Researcher: The target is elongation factor 1-beta from a Candidatus Bathyarchaeota archaeon: MKERLVMVQLKIFPENNEVNLEKLKRDITSVLPQTMNIKKIVEEDLAYGYKVLKAFITMPEETEGGTTKLEEIISSVSGVTQVDVELVWRYEF

The starting nanobody, numbered sequentially along the chain, is: QVQLVESGGGLVQAGGSLRLSCAASGSIQSILAMGWYRQAPGKQRELVAAIADTVFEEYADSVKGRFTLSRDNAKNTVYLQMNSLKPEDTAVYYCNVEDRGDYWGQGTQVTVSS

Co-folded model of the target and the binder:
């Protein structure tokens, strides 16, 4: 049976404007389990040189803990202060 | 509370082009994510293209390089430009928005003759 996936759209807030965003993207990638796949990460200017990351990550619909699990994993990365889930939708590609 | 209206379908020769539109109205501030699905007779419905925010788009392998999404946020409309059409692209095309509900348009027929 083919496992059903969802796309999770996230906003990831670095601790401050001194956080190395390229390193942060790599660190986030390295902590994700094999079932959670980054499709895209972009930087979004927020204010005064401070940027946030906007990420598009697929995961199984039946992931234990749902999006809370993904939020917890990313929040554990050094340099991340906040993670917001903006939208979840069926990823049926 | 969200209403979706597709347009732009029709009959076209192989190698030709069509542009589909999906206009959203009702209780929606902007389209956050939208998918184009298609269904040919006797086949399962398939997701062929999706656009999310202004920065994410993805296409099924069967249409990559031929189909292009775009959006006009002022009109709450998403477009699917379909180029180099093949007979196997013949289907009813539906737009879908999944945000606090599952909203579908009525579909628009695309027929590609050889």
């Amino acid at each position: 049976m083919k496992e059903r996936l969802v796309m999770v759209q996230l906003k990831i807030f670095p601790e401050n404007n001194e956080v190395n965003l390229e390193k942060l993207k790599r660190d986030i990638t390295s902590v994700l389990p094999q079932t959670m796949n980054i499709k895209k990460i972009v930087e979004e200017d927020l204010a005064y040189g401070y940027k946030v990351l906007k990420a598009f990550i697929t995961m199984p619909e039946e992931t234990e803990g749902g999006t809370t699990k993904l939020e917890e994993i990313i929040s554990s990365v050094s340099g991340v202060t906040q993670v917001d889930v903006e939208l979840v939708w069926r990823y049926e590609f | 509370q969200v209403q979706l209206v597709e347009s732009g379908g029709g009959l076209v020769q192989a190698g030709g082009s069509l542009r589909l539109s999906c206009a959203a109205s009702g209780s929606i501030q902007s389209i956050l994510a939208m998918g184009w699905y298609r269904q040919a007779p006797g086949k399962q419905r398939e997701l062929v293209a999706a656009i999310a925010d202004t920065v994410f788009e993805e296409y099924a392998d069967s249409v990559k390089g031929r189909f292009t999404l775009s959006r006009d946020n002022a009109k709450n409309t998403v477009y699917l430009q379909m180029n180099s059409l093949k007979p196997e692209d013949t289907a009813v095309y539906y737009c879908n928005v999944e945000d606090r509900g599952d909203y579908w348009g009525q579909g628009t027929q695309v027929t590609v003759s050889s």

Modeller: All structures and outcomes here are computed predictions, with no experimental test behind them.

Researcher: Take A to R at position 50 and Y to N at 59 of the binder. A50 lies against target W89 and F93, and Y59 grazes F93. Is a gain in affinity predicted?

Modeller: No, predicted affinity falls. R50 keeps W89 but loses F93, while N59 still grazes it. A long, charged side chain may fit poorly between those rings, though either substitution could be responsible.

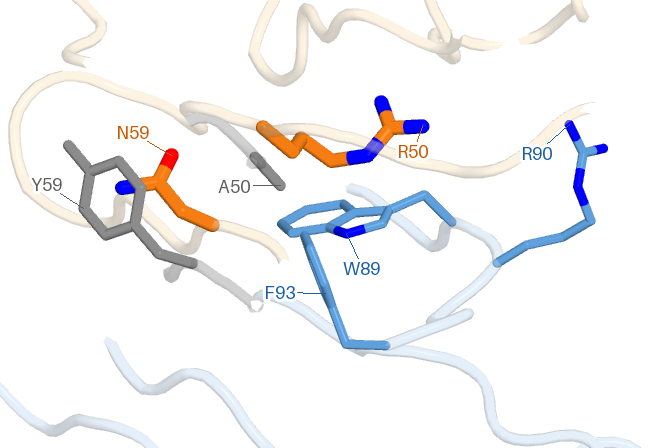
A to R at 50 and Y to N at 59 near target W89, R90 and F93, with old side chains gray, new ones orange and target residues blue. Throughout, dashed lines are the polar contacts of just the one model drawn; the text counts only contacts that most of the models share.

Researcher: Binder E58 forms a salt bridge with target K39, hydrogen-bonds to Y91 and rests on Y91 and F93. Do E to V at position 58 and Y to P at 59 hurt predicted binding?

Modeller: Yes, badly, and no reliable pose emerges. Valine cannot make glutamate's polar bonds, and proline may distort the backbone.

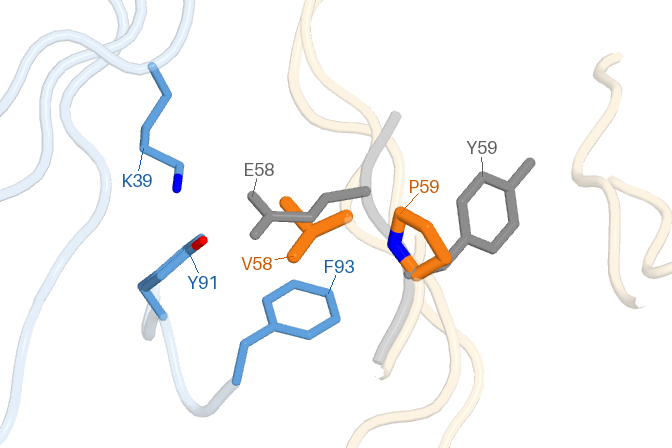
E to V at 58 and Y to P at 59, overlaid on the baseline pose beside target K39, Y91 and F93.

Researcher: In CDR2, A52 touches target W89, and the binder's F56 touches target M7, K40, F56 and W89. True or false: A to R at position 52 with F to L at 56 weakens predicted binding.

Modeller: True, it is predicted to weaken. R52 reaches target M7 as well as W89, but L56 loses W89. Binder A50 also leaves W89, and E58 loses its salt bridge, so the arginine may be crowding its neighbors.

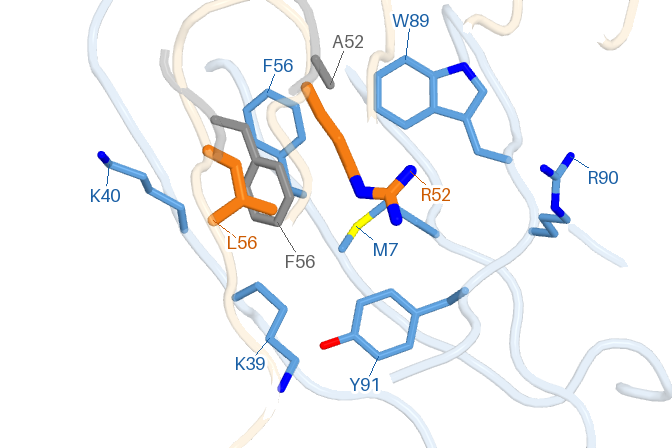
A to R at 52 and F to L at 56, with target M7, K40, F56 and W89.

Researcher: Consider A to V at position 33, A to I at 50, F to E at 56 and E to Q at 58. All four original residues touch the target's aromatic rings, both alanines meeting W89. Does this reduce predicted affinity?

Modeller: Yes, it seems to drop sharply, leaving the pose uncertain. Putting a charge on a largely nonpolar patch at 56 and removing one at 58 are both plausible causes.

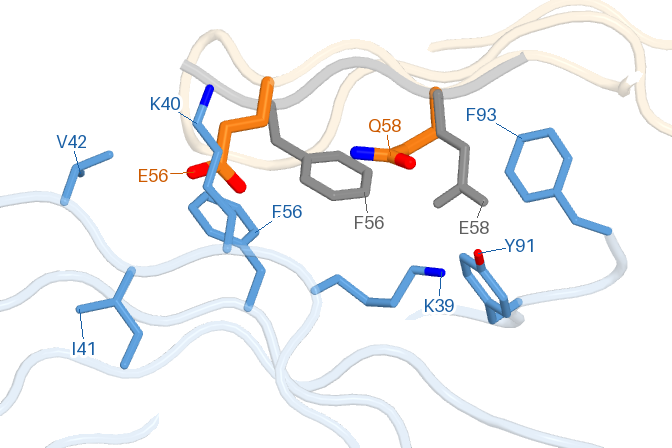
F to E at 56 and E to Q at 58, overlaid on the baseline pose near target K39, K40, F56 and Y91.

Researcher: What about F to V at position 56, the ring beside target M7 and W89, with E to F at 58, the partner of target K39 and Y91? Is affinity predicted to rise?

Modeller: No, it is predicted to fall steeply, without a dependable pose. Phenylalanine cannot replace glutamate's polar bonds, which may matter more than the smaller side chain at 56.

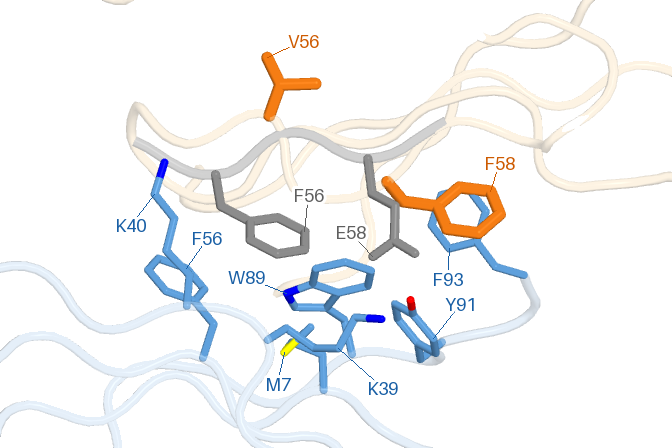
F to V at 56 and E to F at 58, overlaid on the baseline pose near target M7, K39, W89 and Y91.

Researcher: Now A to F at position 50, V to A at 55, F to L at 56 and D to Y at 99. Binder A50 and F56 share target W89, V55 touches target F56 and bonds through the backbone to K40, and D99 touches target L87. Does predicted binding suffer?

Modeller: Yes, the model has it suffering. F50 keeps both aromatic partners and A55 adds target V42, but L56 loses W89 and Y99 finds no stable partner. Binder E98 also loses target R90, suggesting that CDR3 shifts.

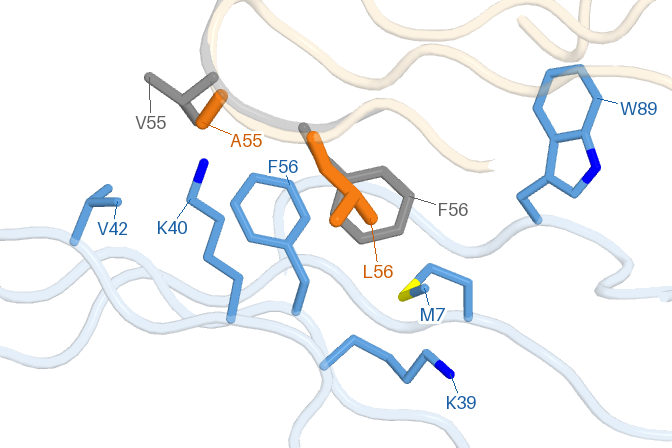
V to A at 55 and F to L at 56, with target K40, V42, F56 and W89.

Researcher: Binder D53 forms a salt bridge with target K54, close to the like-charged E86. True or false: D to L at position 53, with F to L at 56 beside target M7 and W89, weakens predicted binding.

Modeller: True, it comes out far weaker, with no trustworthy pose. Designs with L56 have held a pose before, so suspicion falls on the lost salt bridge.

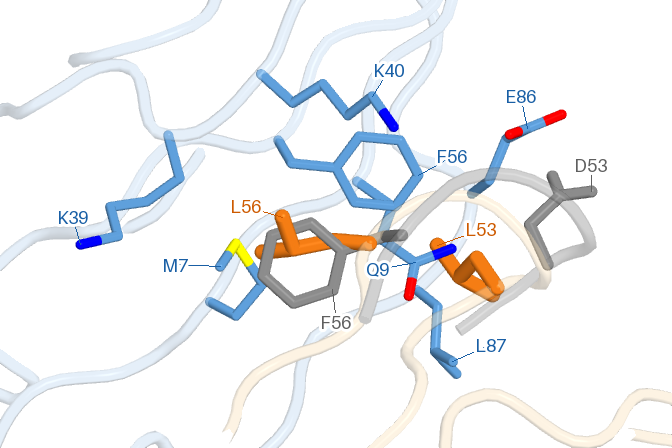
D to L at 53 and F to L at 56, overlaid on the baseline pose near target Q9, F56 and E86.

Researcher: Take I to L at position 28, L to K at 32, V to L at 55 and E to Y at 98. I28 has no steady contact, L32 brushes target L87, V55 meets target K40 and F56, and E98 touches target W89 and bonds to R90. Does predicted affinity drop?

Modeller: Yes, it seems to. K32 settles against target L87, L55 adds V42 and K54, and Y98 trades R90 for V88. Binder A50 and D99 lose W89 and L87 respectively. These mixed changes point to no single cause.

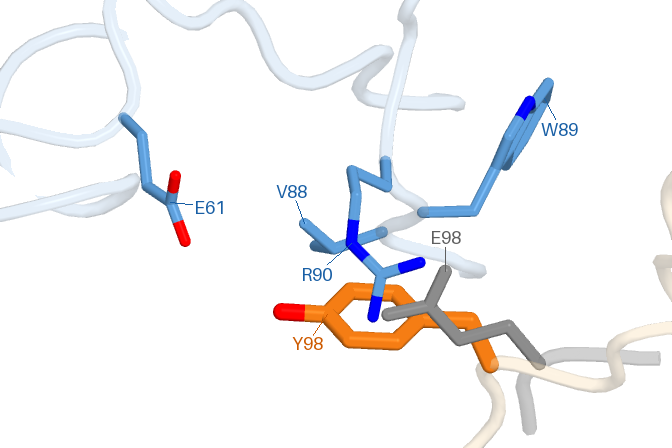
E to Y at 98, with target V88, W89 and R90.

Researcher: D to E at position 53 and E to Q at 58 alter the binder's partners for target K54 and K39. Is that a predicted gain in affinity?

Modeller: No, a large loss is predicted, and the pose is unresolved. Although both substitutions are conservative, one lengthens an acid near target E86 and the other removes a charge. Exact reach and charge may both matter.

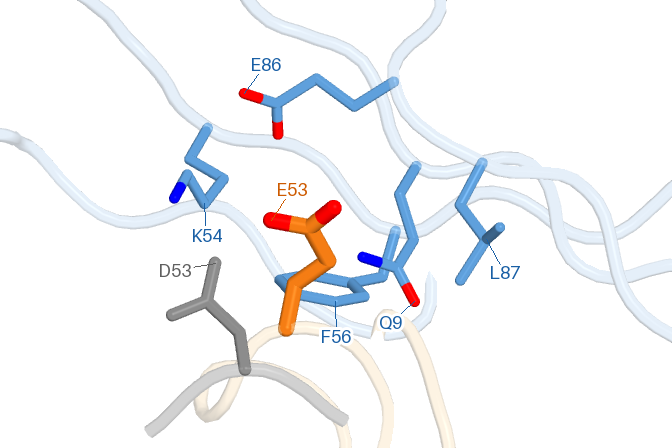
D to E at 53, overlaid on the baseline pose near target Q9, K54 and E86.

Researcher: Binder A52 and F56 both lean on target W89. Do A to Q at position 52 and F to R at 56 hurt predicted binding?

Modeller: Yes, severely, with no convincing pose. Both put polar groups onto a nonpolar surface, and target K39 and K40 may repel the arginine.

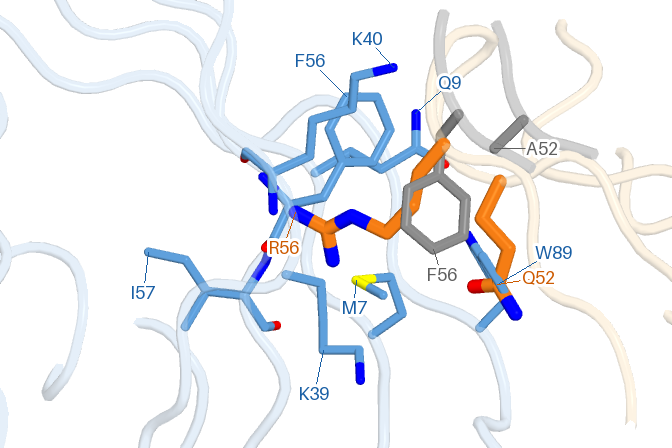
A to Q at 52 and F to R at 56, overlaid on the baseline pose near target K39, K40, F56 and W89.

Researcher: True or false: F to D at position 56, next to target M7 and W89, with E to R at 98, the partner of target R90, weakens predicted binding.

Modeller: True, it is predicted to be much weaker, and no pose is credible. Aspartate probably suits the nonpolar patch poorly, while R98 would face another positive charge.

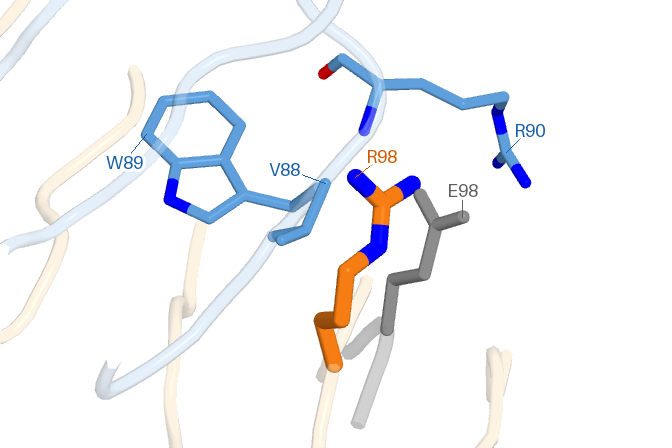
E to R at 98, overlaid on the baseline pose beside target V88, W89 and R90.

Researcher: Binder A33 in CDR1 touches target W89, as does E98 in CDR3, which also pairs with target R90. Do A to V at position 33 and E to F at 98 reduce predicted affinity?

Modeller: No, affinity seems to increase, and this design becomes the baseline. V33 stays on W89, and F98 covers target L87, V88 and W89. Binder I31 gains target E86, while D99 leaves L87. Nonpolar packing apparently outweighs the lost salt bridge. The earlier design with Y98 fared worse, though, so the ring alone cannot take the credit.

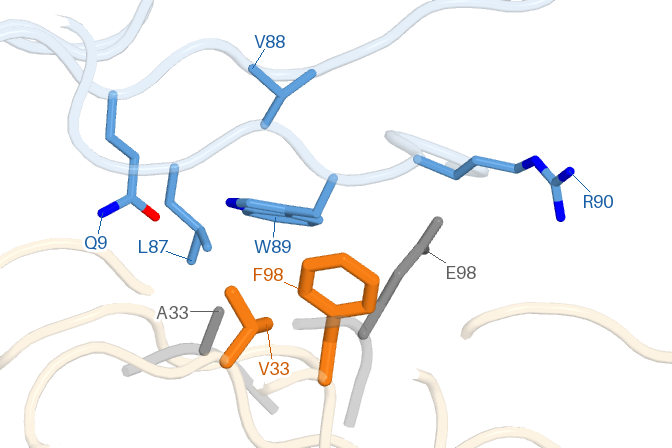
A to V at 33 and E to F at 98, with target L87, V88, W89 and R90.

Researcher: From that baseline, take L to Y at position 32, which skims target L87, and A to I at 52, which touches only target W89. Does the model predict a gain?

Modeller: Yes, predicted affinity improves, and both are carried forward. I52 spans target F56, L87 and W89, whereas Y32 has no lasting contact. Binder L47 gains W89 as binder F56 loses it. Isoleucine probably fills nonpolar space that suited arginine and glutamine less well.

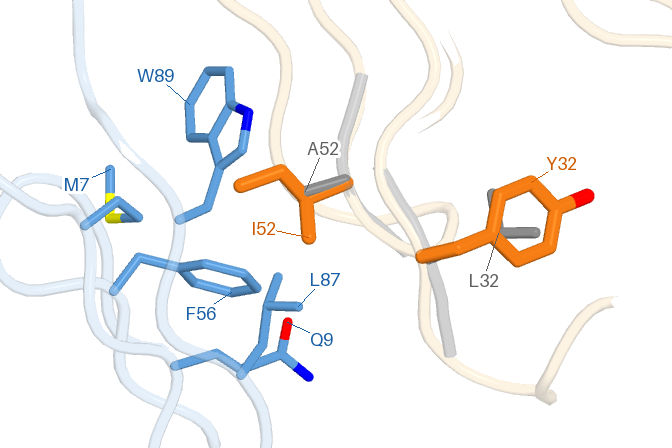
L to Y at 32 and A to I at 52, with target F56, L87 and W89.

Researcher: Consider I to K at position 31, D to Q at 53, V to I at 55 and F to M at 98. I31 and F98 share target L87, D53 pairs with target K54, and V55 meets target K40, V42 and F56. Is binding predicted to suffer?

Modeller: Yes, predicted binding is weaker. K31 only grazes the target, Q53 trades the salt bridge for a hydrogen bond, I55 loses the backbone bond to K40, and M98 keeps only W89. Several small losses may add up.

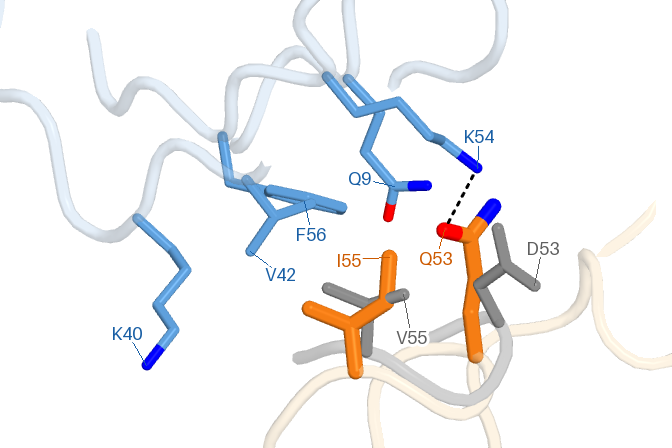
D to Q at 53 and V to I at 55, with target K40, V42, K54 and F56.

Researcher: Binder V55 sits on target V42 and F56, and E57 has no steady partner. True or false: V to I at position 55 with E to T at 57 weakens predicted binding.

Modeller: False; predicted binding barely shifts, and the baseline stands. I55 keeps that packing without the backbone bond to target K40, and T57 stays clear. Either branched side chain seems acceptable at 55.

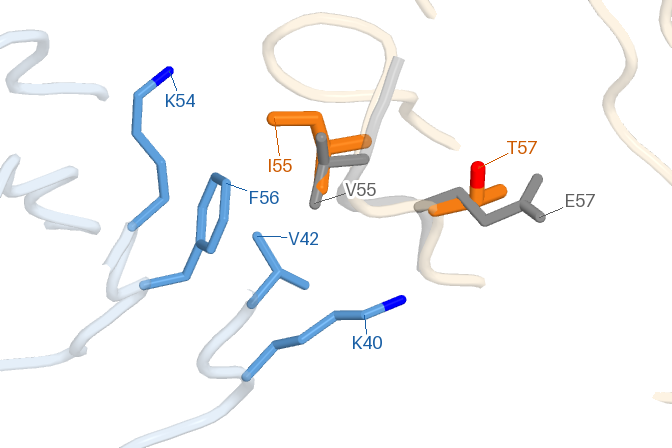
V to I at 55 and E to T at 57, with target K40, V42 and F56.

Researcher: Take I to L at position 28, Q to A at 29, V to I at 55 and F to V at 56. The first two have no steady contact, V55 touches target V42 and F56, and binder F56 touches target M7, K39, K40 and F56. Does predicted affinity fall?

Modeller: No, it seems to rise, and all four enter the baseline. I55 keeps the backbone bond and adds packing on target K40. V56 retains only target K40 and F56, binder E58 loses its salt bridge, and L28 and A29 stay clear. The contacts don't readily explain the gain, but the ring at 56 appears dispensable with I52 present.

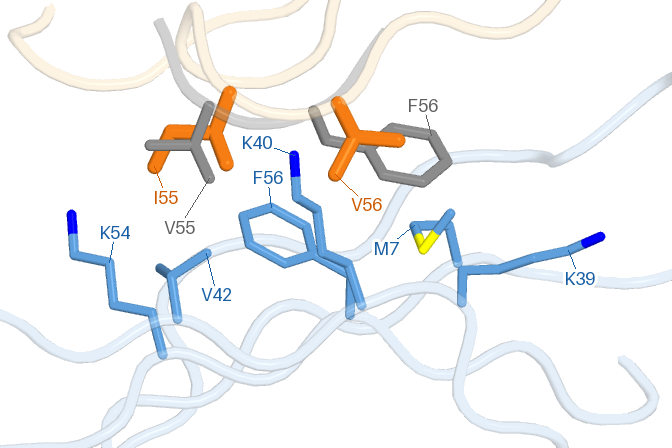
V to I at 55 and F to V at 56, with target M7, K40, V42 and F56.

Researcher: Now I to V at position 31, I to V at 55, E to Q at 58 and F to N at 98. In that order, the old residues touch target E86 and L87; K40, V42 and F56; Y91 and F93; and L87 and W89. Is a gain predicted?

Modeller: No, predicted affinity falls sharply. V31 loses E86, V55 loses V42 and N98 loses L87. Q58 gains W89 but drops the hydrogen bond to Y91. Thinner packing and that missing bond probably share the blame.

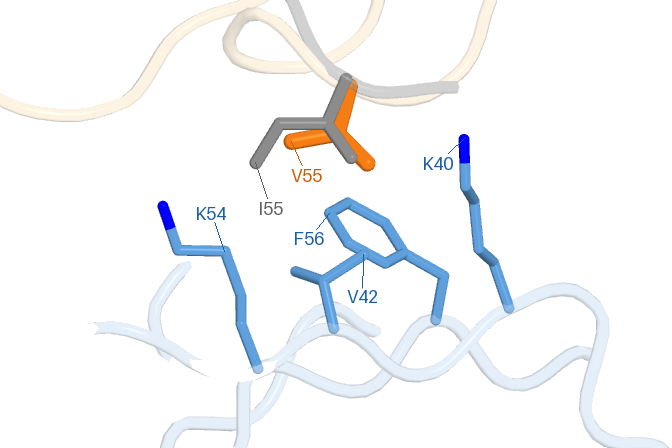
I to V at 55, with target K40, V42, K54 and F56.

Researcher: Neither M34 nor T54 of the binder steadily touches the target. Do M to I at position 34 and T to A at 54 hurt predicted binding?

Modeller: No, it is essentially unchanged in the model, and neither is kept. Both remain out of contact, which probably explains it, although binder Y37 loses its hydrogen bond to target E92.

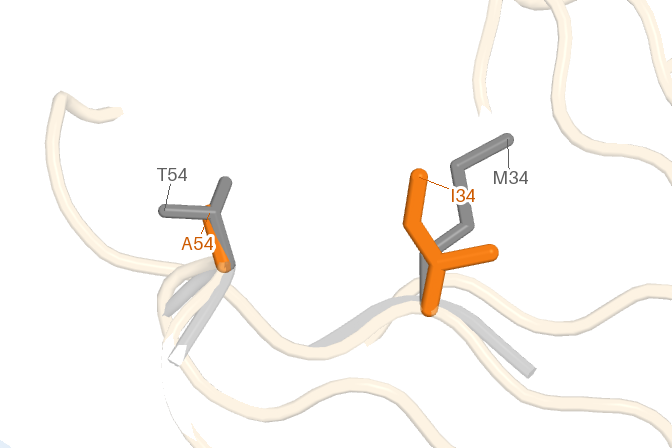
M to I at 34 and T to A at 54, with no target residue near enough to draw.

Researcher: Binder D53 now hydrogen-bonds to target Q9 as well as pairing with K54, and I55 touches target K40, V42 and F56. True or false: D to N at position 53 with I to V at 55 weakens predicted binding.

Modeller: True, it is predicted to be far weaker, even though binder E58 regains target K39. N53 keeps Q9 but loses the salt bridge, and V55 loses V42 and its backbone bond. Valine and isoleucine looked interchangeable earlier, so the missing charge is the likelier cause.

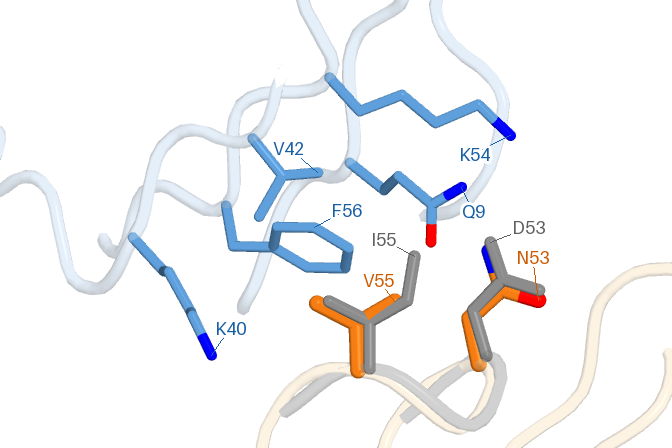
D to N at 53 and I to V at 55, with target Q9, K40, V42 and K54.

Researcher: Which design is best overall?

Modeller: The baseline carrying L28, A29, Y32, V33, I52, I55, V56 and F98. It is predicted to bind far better than the start, with a confidently modelled interface: QVQLVESGGGLVQAGGSLRLSCAASGSLASIYVMGWYRQAPGKQRELVAAIIDTIVEEYADSVKGRFTLSRDNAKNTVYLQMNSLKPEDTAVYYCNVFDRGDYWGQGTQVTVSS

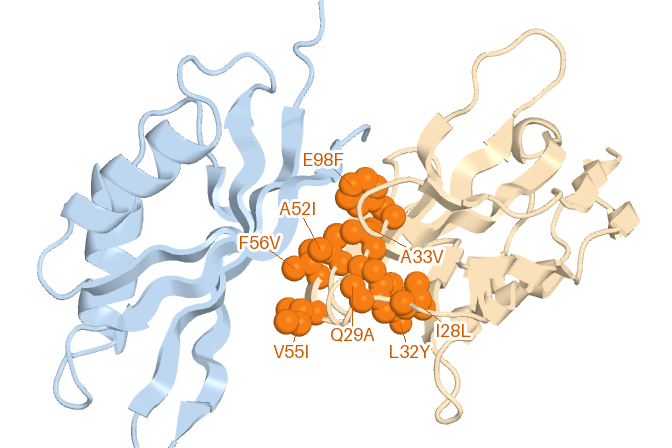
The final complex, with the target pale blue, the binder pale orange and side chains that differ from the start as orange spheres.

Researcher: What does this target want from a binder?

Modeller: The predictions favor nonpolar cover for target W89, supplied by binder V33, L47, A50, I52 and F98, with I31 and F98 covering target L87. Branched, nonpolar side chains at binder 52, 55 and 56 suit the patch around target F56.

They also favor two acids on the binder: D53 for target K54 and Q9, and E58 for target Y91, whose hydrogen bond seems more important than the bridge to K39. Every design replacing either acid fares worse, though always alongside other substitutions. With the same caveat, the predictions argue against enlarging binder A50, placing polar or charged side chains at 52 or 56, and putting arginine or asparagine at 98.